Let's begin with an arginine. It sits in a loop just past a helix, and our starting antibody meets it with both chains at once. It belongs to the target, a Cro/CI family transcriptional regulator from Bacillota.

Here is the target sequence: MRKKKKSSFESSIHVYRAMARMTQQDLANRVGVSRQTIIQLERNKYNPSLLLAHDIANVFGVTIDDVFTFKETLNDDVEQEA

And here is the starting antibody Fv: VH: QVQLQQSGAELMNPGASVKISCKSTGYSFGFQPNEWVKQRPGHGLEWMGEIAPKYGEANHNEKFKGKAIFTADASSNTAYMELSSLTSEDSAVYYCARPQVKKLEIEHYWGQGTLVTVSA VL: DVLMTQTPLSLPVSLGDQASISCRSSQTLEDDDGIDGLEWYLQKPGQSPKLLIYKVSDRASGVPDRVSGSGSGTDFTLKISRVEAEDLGVYYCFQAKRSPFTFGGGTKLEIK

Computed backbone of the complex, before any changes:
């Protein structure tokens, strides 16, 4: 009982943004965050709020699950610094 | 299946205007940009600009600002490009294009092209 | 404007050969997070262009493994490991990093 289950994700924001011809700053402006927040999201270094994840997906007209691919880690913690 | 259907070929007089349509079927029109590309005979491809229908924002290649106007009608899933003050330099095939990005489906759909011929 | 220079302009091959097409940009297409706007298209005679590669090296849906892209900075390459009849046509590189977005001049892949 010492193993932990912890959800993580990989973002596809960079793909969606590139196909939509948006800069990181363009996306940041549309969802009301800094460009640095978008950079960290694209590097999978930032855990967005549910509302931010929804707003990002809505920019592209898709769902959260389309932009973020979730997975479960069985053995190790993934450190997140919000 | 996503398809972009463009309006038919146009034969135009110099100085006239023409409006080309690009209707999306099989994919919800709305959030992704509609891009427009010019191809003159014997020439390559030239990006003219785009419109993001949800935001009403157009991004023009400066070369075509004042020549081309981009609009979109979400209720009919149709994007439009209007070319004004036509000259022989505007004789070309014009394509519309749209990305489709949904998980493992990475594609950039193109219309069949619209031939515009401006008589001398 | 970013000038995209393709070489060669024409590339005659035999079926089964490897083909290699170069694209050079007049300005770097890299930023702090890499290159995200370099694409390759194929246009067959009488048809619309079709996306093959995006983000330098990622294949679009339905593009076979024998088609690959690579490069960095200002130098980019498309390779086809074993040319098939369906690969024939004009290849264009495209940058969507710096407005106005620009195409290369094209490379015609044709049978010897």
């Amino acid at each position: 009982m010492r193993k932990k289950k912890k959800s993580s994700f990989e973002s596809s924001i960079h793909v969606y943004r590139a196909m939509a011809r948006m800069t990181q700053q363009d996306l940041a402006n549309r969802v009301g965050v800094s460009r640095q927040t978008i950079i960290q999201l694209e590097r999978n270094k930032y855990n967005p709020s549910l509302l931010l994840a929804h707003d990002i997906a809505n920019v592209f007209g898709v769902t959260i699950d389309d932009v973020f691919t979730f997975k479960e880690t069985l053995n190790d913690d993934v450190e997140q610094e919000a | 299946q996503v398809q972009l259907q463009q309006s038919g070929a146009e034969l135009m007089n110099p100085g006239a205007s023409v409006k080309i349509s690009c209707k999306s079927t099989g994919y919800s029109f709305g959030f992704q940009p509609n891009e427009w590309v010019k191809q003159r005979p014997g020439h390559g491809l030239e990006w003219m600009g785009e419109i993001a229908p949800k935001y009403g924002e157009a991004n023009h290649n400066e070369k075509f600002k004042g020549k081309a106007i981009f609009t979109a009608d979400a209720s009919s899933n149709t994007a439009y490009m209007e070319l004004s003050s036509l000259t022989s330099e505007d004789s070309a095939v014009y394509y519309c294009a749209r990305p489709q990005v949904k998980k493992l489906e990475i594609e950039h759909y193109w219309g069949q092209g619209t031939l515009v011929t401006v008589s001398a | 404007d970013v000038l995209m220079t393709q070489t060669p302009l024409s590339l005659p091959v035999s079926l089964g050969d490897q083909a290699s097409i170069s694209c050079r940009s007049s300005q770097t297409l890299e930023d702090d997070d890499g290159i995200d706007g370099l694409e390759w298209y194929l246009q067959k005679p009488g048809q619309s262009p079709k996306l093959l590669i995006y983000k330098v090296s990622d294949r679009a849906s339905g593009v076979p493994d024998r088609v690959s892209g690579s490069g960095s900075g200002t130098d980019f390459t498309l390779k086809i490991s074993r040319v098939e009849a369906e690969d024939l046509g004009v290849y264009y590189c495209f940058q969507a990093k710096r407005s106005p977005f620009t195409f290369g001049g094209g490379t015609k892949l044709e049978i010897k």

Every structure and outcome I describe is a computational prediction, and none comes from an assay. Numbering runs sequentially along each chain. I call antibody residues heavy or light, so any other residue is the target's.

Our arginine is R21. It forms salt bridges with heavy E35 and light E39, and rests against light A96 and light F101. Beside it, the helix from H14 to A20 faces CDR-H3 and the light chain, while heavy CDR-H1 reaches V59 and F60. Each variant is compared with the parent, the best design so far.

We first compare heavy F29S with heavy F31Y against the start, and predicted binding is better. Heavy F31 lay against V59. The tyrosine reaches M22 and R30, and its backbone hydrogen-bonds to that of V59. The serine grazes F60 and G61, where phenylalanine had no steady contact. Either may help, and both go into the parent.

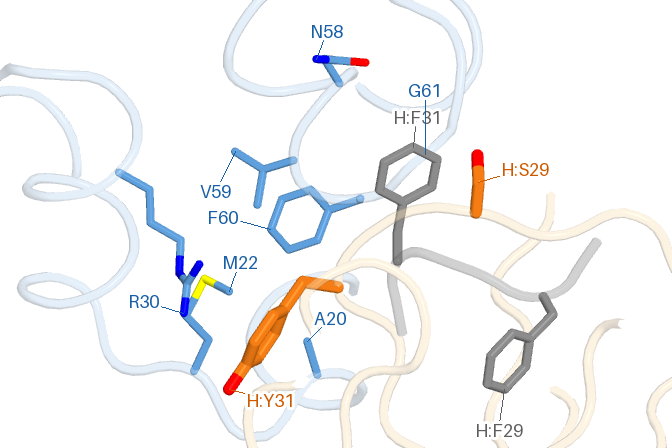
Heavy F31Y and F29S near target M22, R30 and V59 to G61, with old side chains gray, new ones orange and target residues blue. Dashes in these pictures mark polar contacts in a single prediction; the text goes by what most predictions agree on, which may be fewer bonds.

Next we assess heavy S29A with heavy P99T, and modelled binding is weaker than the parent's. The variant has no reliable pose. It gives up a serine hydroxyl at the rim and a CDR-H3 proline that lay against M19, and perhaps the proline's rigidity is missed.

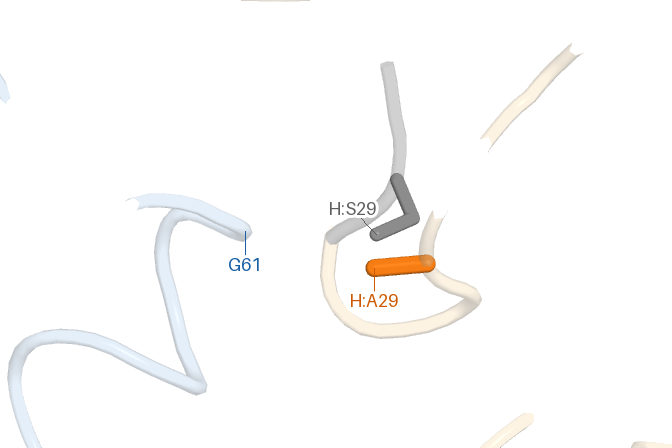
Heavy S29A beside target G61.

My guess, from the computation, is that heavy Y31V with light F94S weakens binding greatly. Two aromatic rings go, one against M22 and R30, the other just brushing R21. The smaller replacements may leave gaps, but the placement is too uncertain to say.

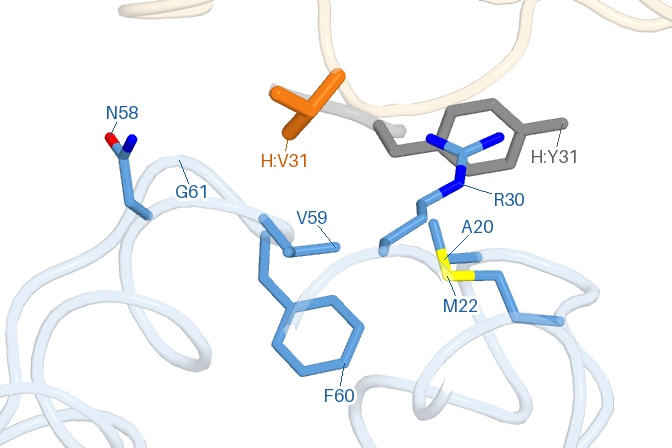
Heavy Y31V with target M22, R30 and V59.

Heavy P99V with light A96R is judged far worse in predicted binding. Again the proline on M19 goes, and a long cation replaces the alanine against R21. No convincing pose emerges, though crowding and repulsion beside R21 are plausible.

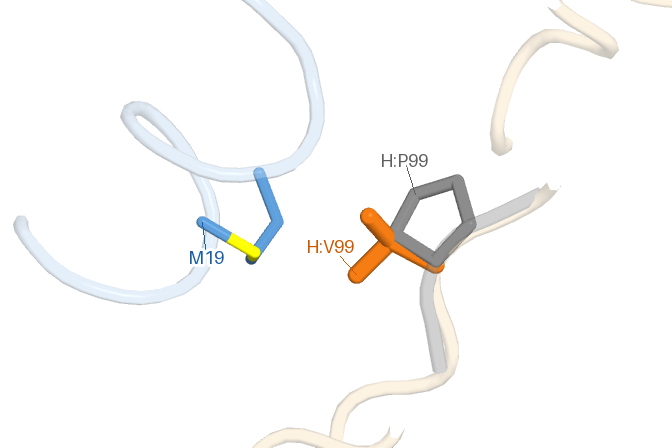
Heavy P99V near target M19, with the variant laid onto the parent's pose.

For heavy Y31K with light D33E, computed binding is weaker. The lysine trades the tyrosine's M22, R30 and V59 contacts for hydrogen bonds to N58 and contact with G61. Light D33, which in this parent bonds to the Q24 backbone, becomes a glutamate lying against R43. Heavy V101 also loses V15. The new contacts apparently don't repay the old.

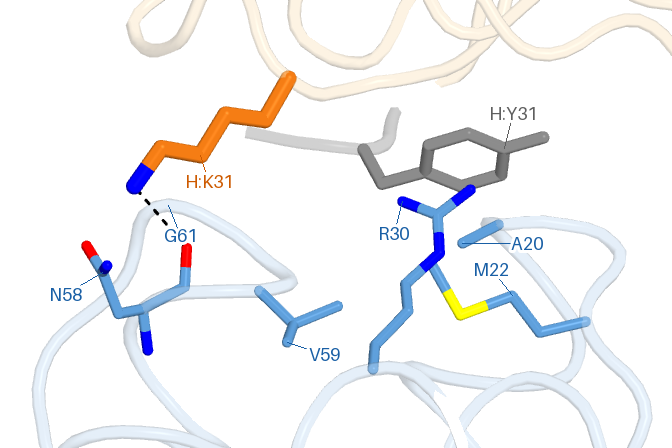
Heavy Y31K among target M22, R30, N58, V59 and G61.

I expect heavy K103Y with light E39W to weaken binding. The lysine only skims Y16, D65 and D66, but the glutamate makes a salt bridge to R21, which tryptophan cannot. That is my suspect, although the variant cannot be placed with confidence.

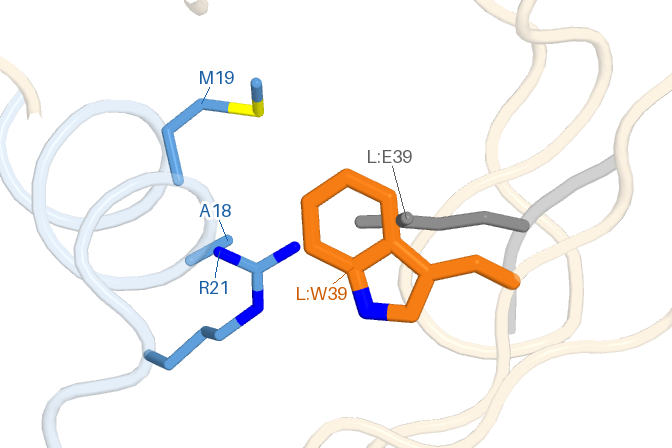
Light E39W by target A18, M19 and R21.

Heavy E35W with light Y54S comes out far worse in the prediction. This removes the other salt bridge to R21, along with a framework ring covering V15 and M19. Without a dependable pose, we can't separate lost charge, added bulk and lost packing.

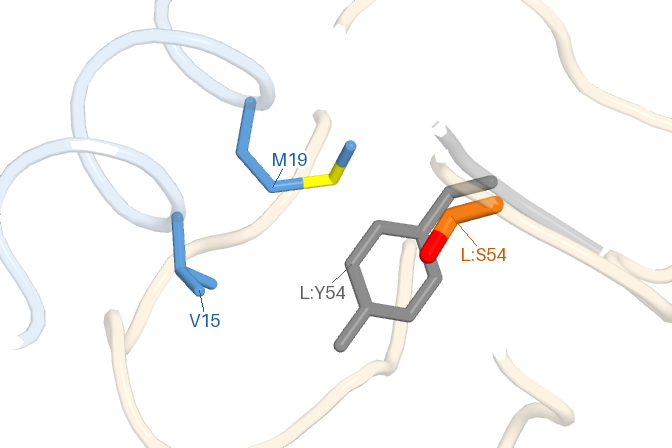
Light Y54S near target V15 and M19, with the variant laid onto the parent's pose.

Now take heavy Y31F with light F101L, whose modelled binding is far weaker. The ring against M22 and R30 loses its hydroxyl, and the ring against R21 becomes aliphatic. The pose is unresolved, but a flat aromatic face may suit arginine better than leucine does.

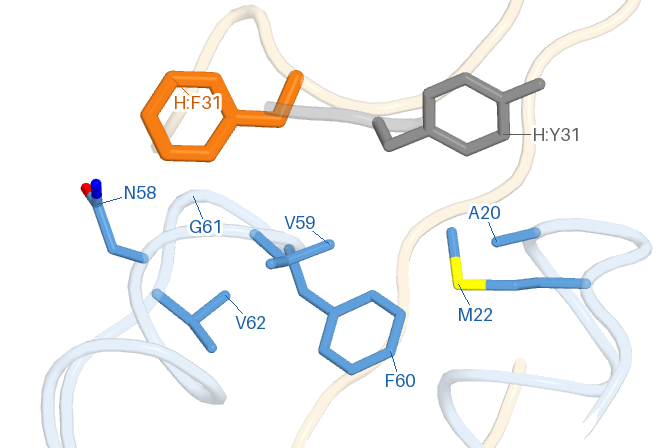
Heavy Y31F near target M22, V59 and F60, with the variant laid onto the parent's pose.

My expectation is that heavy V101F with light D33Y strengthens binding greatly. The valine touched V15, Y16 and M19, whereas the phenylalanine spans Y16, M19, A20 and F60. Light residue 33 leaves Q24 to lie against H14 and E42, hydrogen-bonding to the latter. The pose shifts, bringing heavy L104 onto V15 and taking heavy P99 off M19. Both rings plausibly bury more surface, and together they enter the parent.

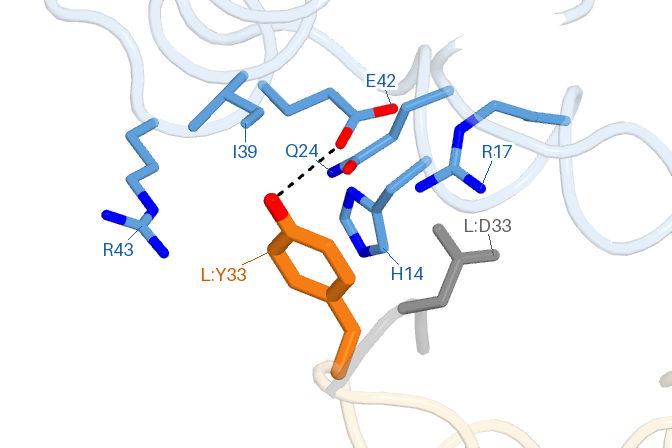
Light D33Y with target H14, Q24 and E42, with the old binder laid onto the new pose.

Against this new parent, heavy Y31F with light Y33R is predicted to bind far worse. The phenylalanine keeps the tyrosine's current contacts, N58 and V59. The arginine still touches H14, but bonds to the backbone of E42 and no longer packs against that residue. The visible loss is on the light chain, though the heavy-chain hydroxyl may matter too.

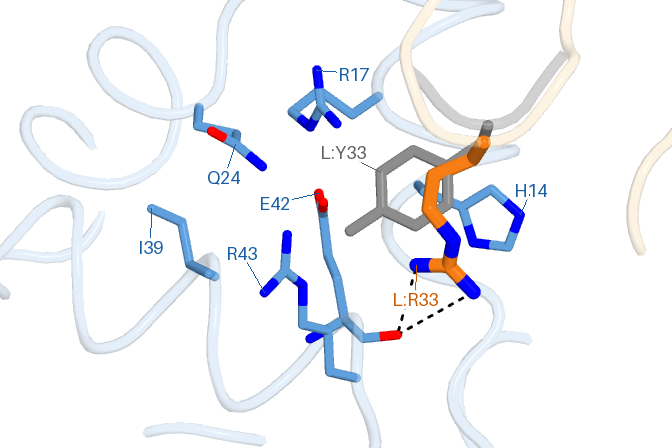
Light Y33R beside target H14 and E42.

With heavy E35T and heavy L104I, computed binding is on par with the parent's. Isoleucine covers V15 and Y16 as leucine did, and adds a backbone hydrogen bond to Y16. Threonine gives up the R21 salt bridge, so that bridge is either dispensable here or compensated. We keep the parent.

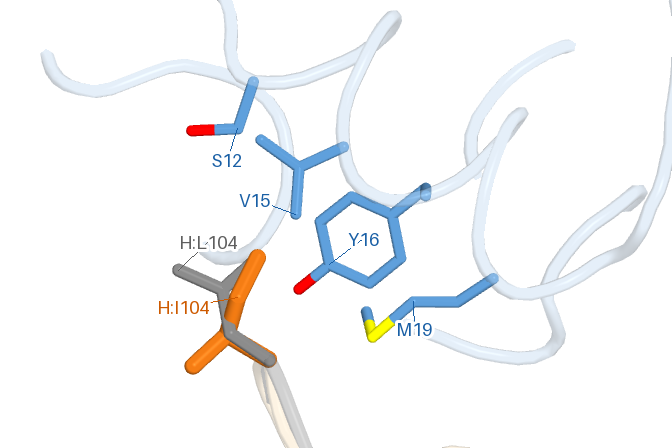
Heavy L104I against target V15, Y16 and M19.

My guess from the model is that light F94I with light F101N weakens binding. Both rings lay against R21. Asparagine stays in contact, but isoleucine hardly reaches it, and heavy H108 loses its hydrogen bond to R21. The arginine's enclosure seems to loosen.

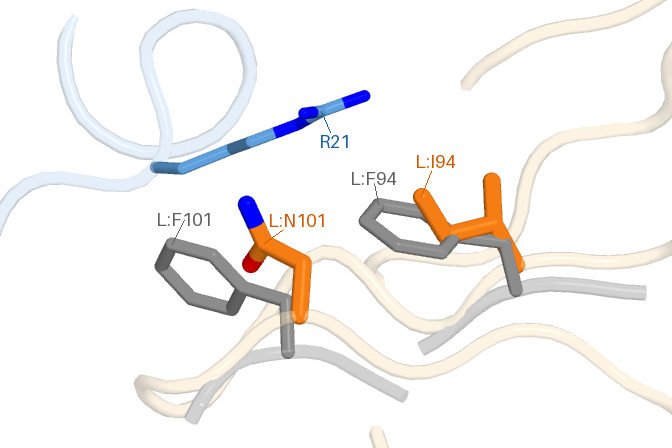
Light F101N and F94I around target R21.

Light I35V with light F101S is judged far worse in modelled binding. The side chain on V15 and A18 shortens, and a ring against R21 disappears again. Lost packing is a reasonable inference, with no trustworthy pose to confirm it.

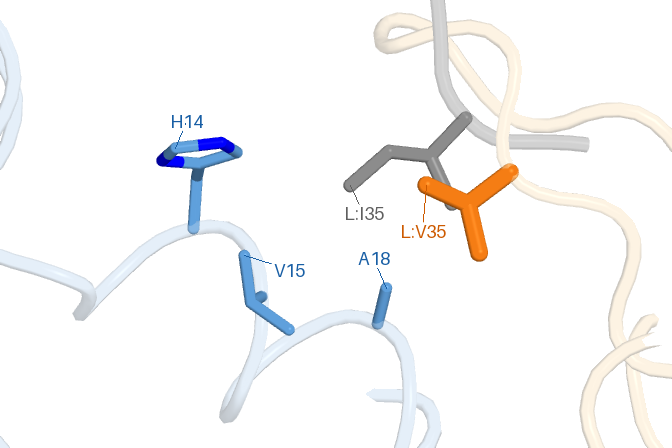
Light I35V near target H14, V15 and A18.

We turn to heavy F101Q with light F101W, where predicted binding is far weaker. Glutamine keeps Y16 and M19 but loses A20 and F60, suggesting that this hydrophobic patch prefers a ring. Tryptophan still lies against R21, so the contacts don't reveal what it contributes.

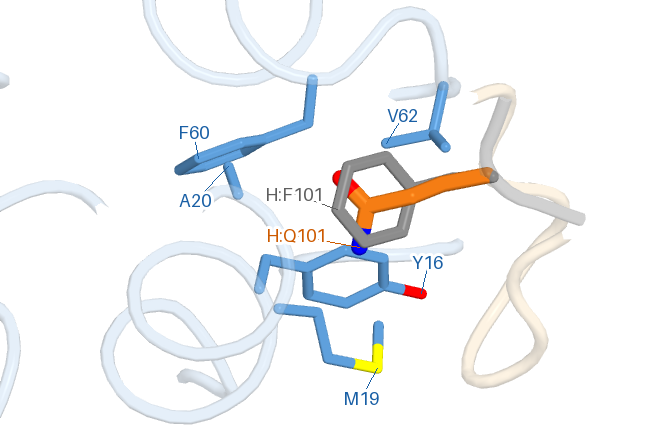
Heavy F101Q with target Y16, M19, A20 and F60.

I expect heavy P33N with light A96G to strengthen binding. The proline had no steady contact in this parent, and asparagine just reaches R30. Glycine touches R21 less than alanine did, and heavy Y31 loses V59. These contacts don't explain the gain, though extra room or loop flexibility might. Both mutations are carried forward.

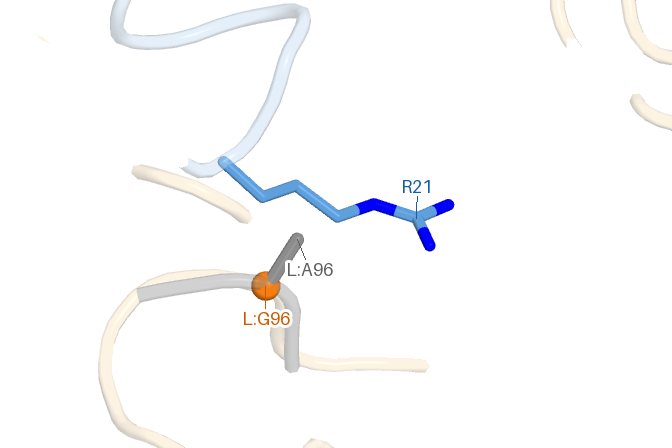
Light A96G beside target R21.

Heavy H108A with light R98Q is judged about equivalent in predicted binding. Alanine drops the histidine's hydrogen bond to R21, and light residue 98 has no steady contact either way. That bond seems to count for little, and the parent stays.

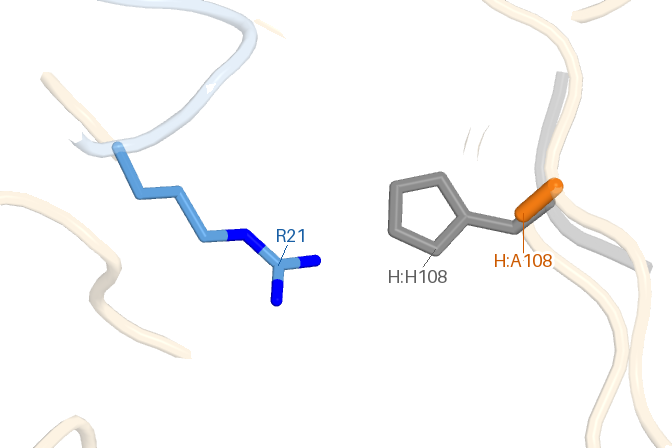
Heavy H108A near target R21.

For heavy I106R with light F94Y, modelled binding is on par with the parent's. The arginine keeps the isoleucine's contact with M19 and adds a bond to its backbone, but brings positive charge close to R21. The tyrosine retains the ring contact with R21 and adds a hydrogen bond. Gains and repulsion may cancel, and the parent stands.

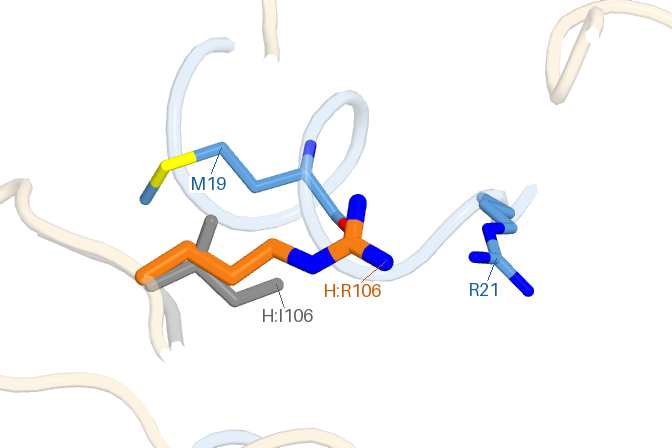
Heavy I106R with target M19 and R21.

The best design, then, carries heavy F29S, F31Y, P33N and V101F, with light D33Y and A96G. It is predicted to bind far better than the start, with a confidently modelled interface.

Here is its sequence: VH: QVQLQQSGAELMNPGASVKISCKSTGYSSGYQNNEWVKQRPGHGLEWMGEIAPKYGEANHNEKFKGKAIFTADASSNTAYMELSSLTSEDSAVYYCARPQFKKLEIEHYWGQGTLVTVSA VL: DVLMTQTPLSLPVSLGDQASISCRSSQTLEDDYGIDGLEWYLQKPGQSPKLLIYKVSDRASGVPDRVSGSGSGTDFTLKISRVEAEDLGVYYCFQGKRSPFTFGGGTKLEIK

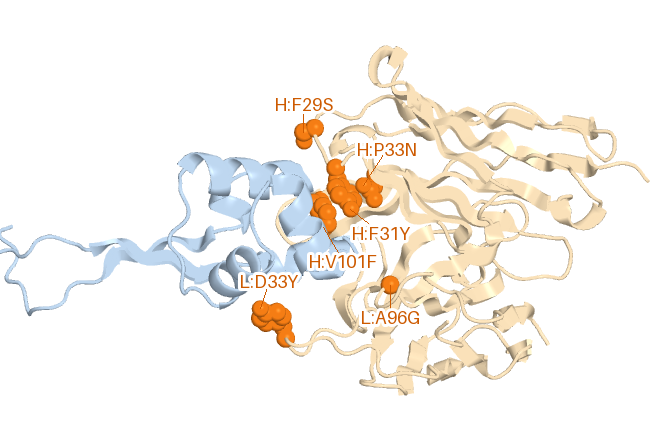
The final complex, with the target pale blue, the binder pale orange and side chains that differ from the start as orange spheres.

So what does this target want? Mutations came in pairs, so single positions remain inferences. Around R21, the predictions favor acids and aromatic rings: light E39 and heavy E35 for charge, light F94 and F101 for packing, and a very small residue at light 96. Tyrosine at light 94 appears tolerated, as does losing the bond from heavy E35 or heavy H108.

Along the helix, they favor hydrophobic cover: heavy F101 across Y16, M19, A20 and F60, heavy L104 and light I35 on V15, and light Y54 on M19. At the edges they favor tyrosines, light Y33 on H14 and E42, and heavy Y31, which ends up on A20 and F60. Nearby, heavy E57 pairs with R30, though no variant tests it.

The predictions argue against charged replacements for those two tyrosines, against tryptophan in place of the acids at R21 or arginine at light 96, and against replacing heavy P99 or either F101.